Side-chain swaps in a nanobody designed against mitochondrial ATP synthase subunit gamma

The starting design is a 124-residue nanobody (VHH) that sits against a strand and a neighbouring helix of mitochondrial ATP synthase subunit gamma (ATPC) from Arabidopsis thaliana. All structures and outcomes described here are computed predictions, untested by experiment.

Target sequence: ISTQVVRNRMKSVKNIQKITKAMKMVAASKLRAVQGRAENSRGLWQPFTALLGDNPSIDVKKSVVVTLSSDKGLCGGINSTVVKVSRALYKLNAGPEKEVQFVIVGEKAKAIMFRDSKNDIVLSVTELNKNPLNYAQVSVLADDILKNVEFDALRIVYNKFHSVVAFLPTVSTVLSPEIIEKESEIGGKLGELDSYEIEGGETKGEILQNLAEFQFSCVMFNAVLENACSEMGARMSAMDSSSRNAGEMLDRLTLTYNRTRQASITTELIEIISGASALEAAK

Starting design: EVQLVESGGGVVQPGRSLRLSCAASGFTFSDYAMHWVRQAPGKGLEWIGNIYYSGSTFYNPSLKSLVTISRDDSTNTLYLQMNSLRAEDTAIYYCARLPKYFTWSGTRLSFDYWGKGTLVTVSS

Predicted starting complex, target first:
């Protein structure tokens, strides 16, 4: 192996290390920008979920699985994990007279799922992160889903953020106003709403519709923020590993370069000494 | 080949009711969700509501008490019933088809086919 070949490899590895370090720093900056917002959004929906129910096993005729993924790769297993959970939900909820459809958010889950689930996909969402994420933009998406996708239960699959090294695949379930009202009539937790409705002047149906719409947009907002945090955290980890591996490779190449260079110098000196010895012997 | 033709527009007095029709051809009407949208003079498009192939409807909250959307799959016809009409309801009314698979790209859904529109004028 020539010293020039080793030097060229070192230059390439240095460039890779530089690029992955930069990508790590960008991901870290983006994570800091969104992490606080994700954490702040977690608590807003718990009282509504407690009141409206969070029965993920409820047996309904129409299920929609919202699969949250990233538009860009290099974020570990974030995207494959949500696809795996989404497919499991399909198997659990599909059957005779039971329909399951997918809403795909992000290019990565779309690419995977278009191969074998294309006929079950009703909506593909891209460029959600093109602008900074805010409640207004996510609520527009939520409204468009409500207007254009029929469901009895909607199951949002995302990676809940815990840390740069820990993500939890999570399913949040939101029920349609019709299903919430039906469960209320069976004597569930929603029976308490009947007393409030009498005093408010609005019908139970109108109140449930407004609450369900608000719940959905809030759960979607949190899920999108959580998944964005998990994406950035996973990307930081992936880039850190790549940069570290590049650094280790650079260390090995440096040793090889030094050994090759020393061997080349030693060979030249032996030839000079050998030639000098031959000339002395000829005297 | 896909066609959507609205009809039933015209001049109507405030407080009266009007029923618009949208005749669909060139596709399997019963497979598609259909929408109504309107555009008042000098204003942008305003979404009125939809009806799914199952018959379920969803309405713009500001118009919910004033409109009813229905469909007749045997005649391939979409209907918009409007009650208690006001001068501000003066607009061109369009029916629109939502494709079976659609995309969302940061701002808006795209309808793939629109009708020509029918003008409704609410005046004394």

Numbering is sequential along each chain and follows no antibody scheme. In the binder's CDR3, F102 and W104 form backbone hydrogen bonds along target V122 to T126, and W104 also reaches target V140, L141 and D144 on the helix. CDR2 covers the end of that helix and the following loop, target L146 to E150. This design is the first lead.

(1) The first design carries N50Y/F102Y/T103S. Beforehand, binder N50 hydrogen-bonds to the backbone of target K147, F102 pairs with the backbone of target V122 and S124, and T103 grazes target L123 and S124. The modelled interaction gets slightly stronger, and this becomes the current lead. The pose shifts: Y102 pairs further along the strand, with target S124 and T126, and lies against L123 and V125. Binder Y50 loses the hydrogen bond and, like S103, makes only glancing contact. The new strand pairing may account for the gain, but no swap can be credited alone.

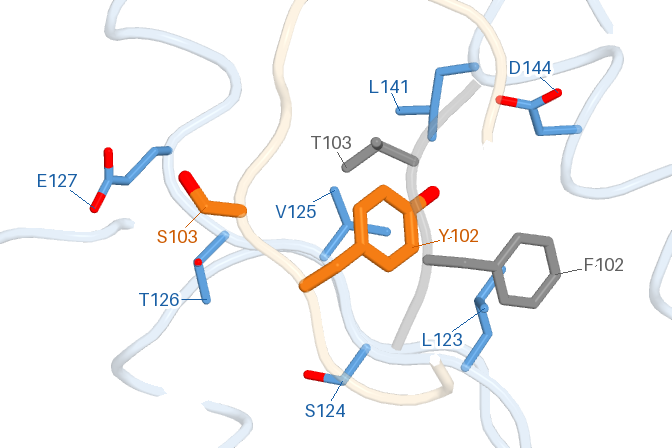
F102Y/T103S near target L123 to E127, with the old binder laid onto the new pose, old side chains in gray, new ones in orange and target residues in blue. Each close-up shows one of several predicted models, with close polar atoms joined by dashes; the text goes by what most predictions agree on, which may be fewer bonds.

(2) Y50N/S103K/S110D alters a tyrosine that brushes target K147 to E150, a serine that skims target T126 and E127, and a serine with no lasting contact. The result is a stronger modelled interaction, and all three swaps carry forward. Binder N50 regains its bond to the backbone of target K147, K103 forms a salt bridge with target E127, and D110 finds no partner. Both the restored bond and the charge pairing plausibly contribute.

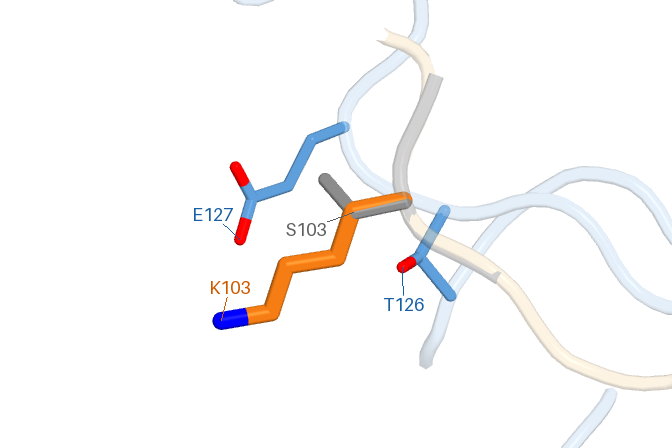
S103K beside target T126 and E127.

(3) K103T/L109M/D110S replaces the lysine paired with target E127, the leucine resting on target D144, and the unengaged aspartate. The modelled interaction probably gets weaker, so the current lead stays. T103 still touches target E127 and M109 still touches target D144, but the salt bridge and the backbone hydrogen bond from binder position 109 to D144 are gone. Losing these polar contacts could explain a decline.

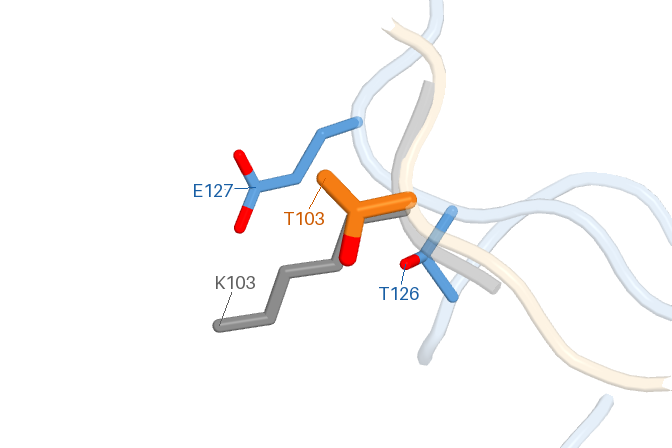
K103T beside target T126 and E127.

(4) In D31S/K103T/D110S, only the lysine starts with a regular partner, target E127. Here the modelled interaction is probably weaker, and the design is set aside. T103 only grazes target S124 and T126, neither serine engages the target, and binder L98 settles against target N148. The missing salt bridge is again a likely cause, although this design also shares D110S with the previous one.

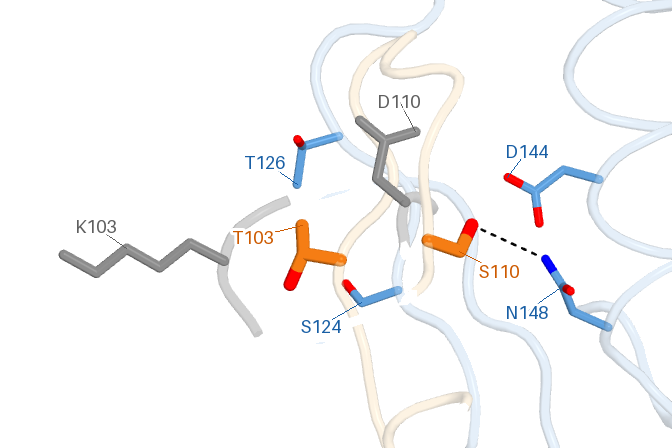
K103T/D110S near target S124, T126, D144 and N148, with the old binder laid onto the new pose.

(5) Next comes Y101F/S105E/D110S. Binder Y101 lies against target K110, F114 and S124, while binder S105 and D110 have no persistent contacts. The modelled interaction gets weaker, leaving the current lead in place. F101 keeps the same neighbours and the other two positions remain unengaged, so the contacts do not explain the loss.

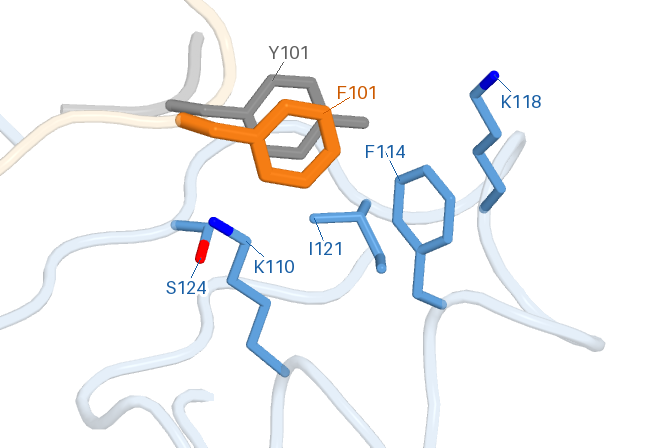
Y101F among target K110, F114, K118, I121 and S124.

(6) Y102T changes the residue whose backbone pairs with target S124 and T126 and which lies across target L123 and V125. This single swap weakens the modelled interaction and is not kept. T102 preserves the backbone bonds and the contact with target V125 but no longer reaches L123. Strand pairing thus seems to be only part of this position's role: an aromatic ring can cover hydrophobic surface that a short threonine leaves open.

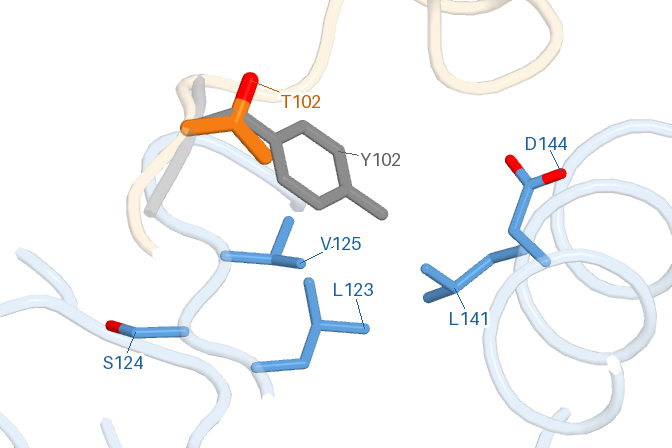
Y102T with target L123, S124, V125, L141 and D144.

(7) A33W/K103S/D110S swaps the lysine bridging to target E127 and two binder residues without stable contacts. The modelled interaction becomes far weaker, and the current lead stands. No reliable pose emerges, so new contacts cannot be assigned. Tryptophan may be too bulky for binder position 33, though the design does not isolate it.

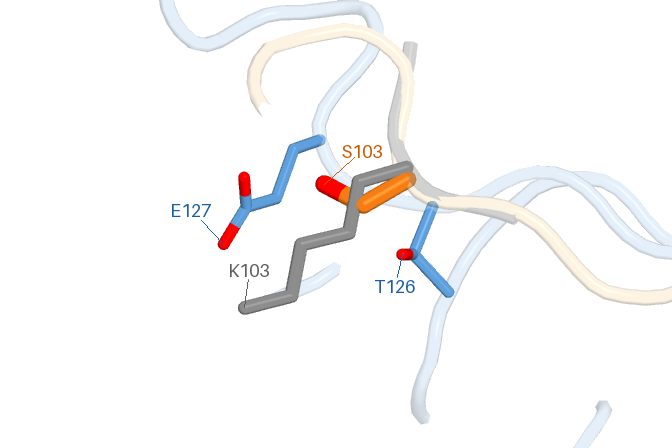
K103S with target T126 and E127.

(8) Before L98F/L109E/D110S, binder L98 only brushes target N148, L109 contacts target D144 and bonds to it through its backbone, and D110 has no partner. With these swaps the modelled interaction gets stronger, and the design becomes the current lead. F98 spans target L123, D144 and N148, whereas E109 makes no lasting contact and S110 just reaches D144. Elsewhere, binder H35 gains a hydrogen bond to target N148, and binder W47 and F58 close against target K147. The larger ring plausibly fills space between strand and helix, although its effect is not separated from the other swaps.

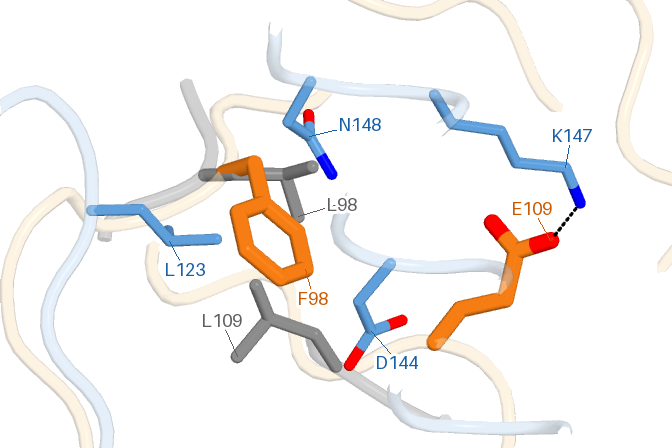
L98F/L109E near target L123, D144, K147 and N148.

(9) A33S/K103S/E109L replaces an alanine now lightly touching target N148, the lysine paired with target E127, and the unengaged glutamate. The modelled interaction is essentially unchanged, and the current lead is retained. S33 hydrogen-bonds to target N148, S103 to target T126, and the backbone of L109 to target D144. These new bonds may offset the lost salt bridge.

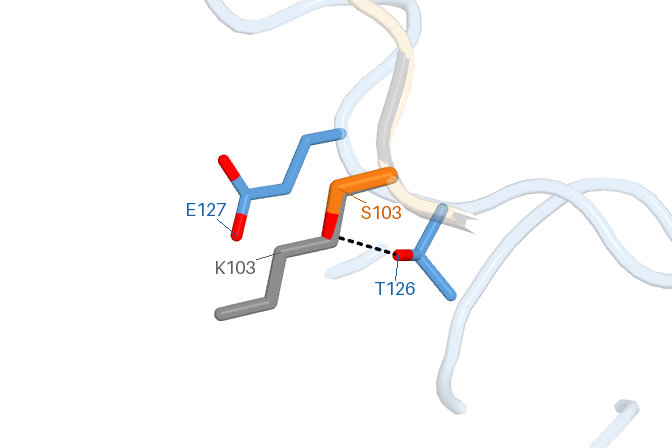
K103S next to target T126 and E127.

(10) A33T changes only the alanine at the edge of target N148. A stronger modelled interaction follows, making this the current lead. T33 sits against target N148 and hydrogen-bonds to its backbone. Backbone carbonyls near the end of a helix often lack partners within the protein, and threonine appears to supply one, with a little added surface and without tryptophan's bulk.

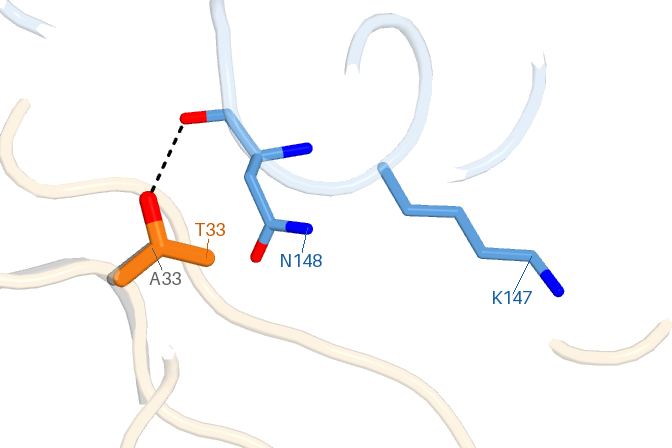
A33T beside target K147 and N148.

(11) K103S/Y113V affects the lysine paired with target E127 and a binder tyrosine with no regular target contact. The modelled interaction weakens slightly, and neither swap is adopted. S103 hydrogen-bonds to target T126, while V113 remains unengaged. The neutral bond seems to replace much, but not all, of what the salt bridge provides.

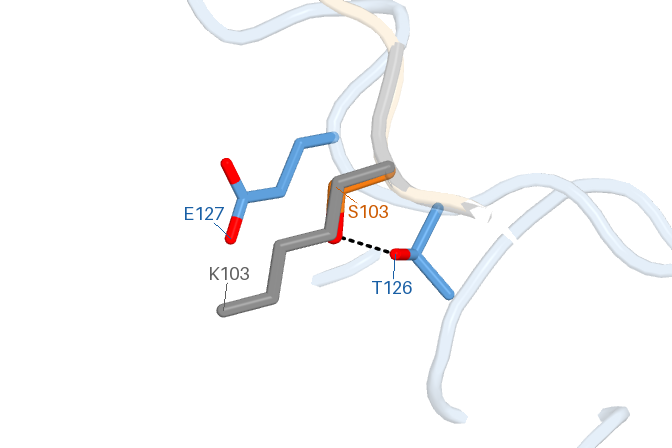
K103S alongside target T126 and E127.

(12) Y53H/K103S combines the same lysine swap with one at binder Y53, which hydrogen-bonds to target Q101 and rests against it and target V122. The modelled interaction is slightly weaker than that of the current lead, which stays. H53 keeps only faint contact with target Q101, and S103 bonds to target T126 in place of the bridge to E127. The resemblance to design 11 suggests that K103S could account for the loss.

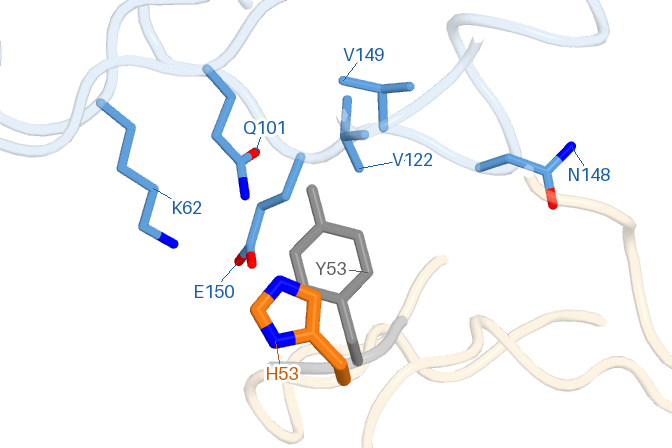
Y53H near target K62, Q101, V122 and N148 to E150.

(13) Y53Q alone replaces the tyrosine that contacts target Q101 and V122. The strength of the modelled interaction stays about the same, and the current lead keeps its tyrosine. Q53 has no lasting contact, binder W104 loses touch with target V140 and L141, and binder R108 meets V140. The tyrosine's contacts apparently add little overall, perhaps because water can satisfy target Q101 about as well.

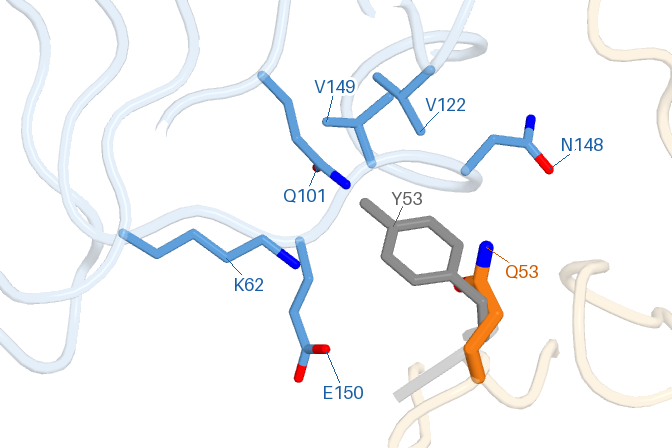
Y53Q near target K62, Q101, V122 and N148 to E150.

(14) Y53H/S56R/K103S removes the tyrosine at target Q101 and V122, a serine hydrogen-bonded to target E150, and the lysine at target E127. The modelled interaction gets weaker, and the design is dropped. H53 grazes target K62 and Q101, S103 bonds to target T126, and R56 forms salt bridges with target E150 and E178. The loss is clearer than in design 12, which points to S56R despite those bridges. Confining and desolvating a long charged side chain may cost more than the pairing returns.

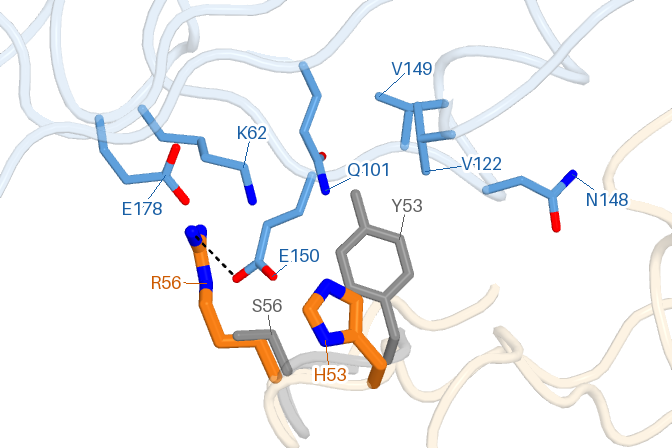
Y53H/S56R with target residues including K62, Q101, E150 and E178.

(15) F98I/K103S/E109L changes the ring spanning target L123, D144 and N148, the lysine paired with target E127, and the unengaged glutamate. The modelled interaction comes out far weaker, and the current lead holds. I98 reaches only target N148, S103 bonds to target T126, and L109 returns to target D144. Because K103S/E109L is tolerated alongside A33S in design 9, F98I is the likeliest cause, presumably because isoleucine cannot span strand and helix.

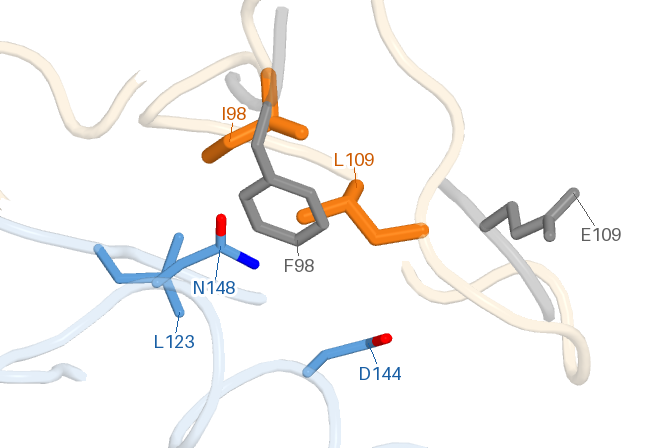
F98I/E109L near target L123, D144 and N148.

Design 10 is the best overall. It differs from the start by A33T/L98F/F102Y/T103K/L109E, and its modelled interaction is far stronger, with a confidently predicted interface.

Final design: EVQLVESGGGVVQPGRSLRLSCAASGFTFSDYTMHWVRQAPGKGLEWIGNIYYSGSTFYNPSLKSLVTISRDDSTNTLYLQMNSLRAEDTAIYYCARFPKYYKWSGTRESFDYWGKGTLVTVSS

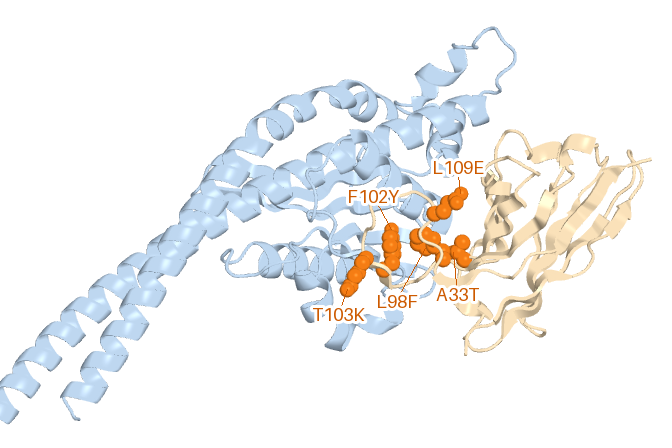
The whole final complex, with the target in pale blue, the binder in pale orange and the side chains that differ from the start as orange spheres.

The predictions favor a binder whose CDR3 backbone pairs with target S124 and T126 while aromatic side chains cover the surface between that strand and the helix. Binder F98 spans target L123, D144 and N148, binder Y102 covers target L123 and V125 and hydrogen-bonds to D144, and binder W104, never varied, contacts target V125, L128, Q137, V140 and L141. Around this core, they favor threonine at binder position 33 for the backbone of target N148 and, more modestly, lysine at 103 for target E127. Short polar residues suit CDR2, with binder N50 at the backbone of target K147 and binder S54 and S56 at target E150. Binder position 53 tolerates glutamine, and E109 is carried along without evidence of its own benefit. The predictions argue against trading the ring at binder position 102 for threonine and, less directly, against isoleucine at 98, tryptophan at 33 and arginine at 56.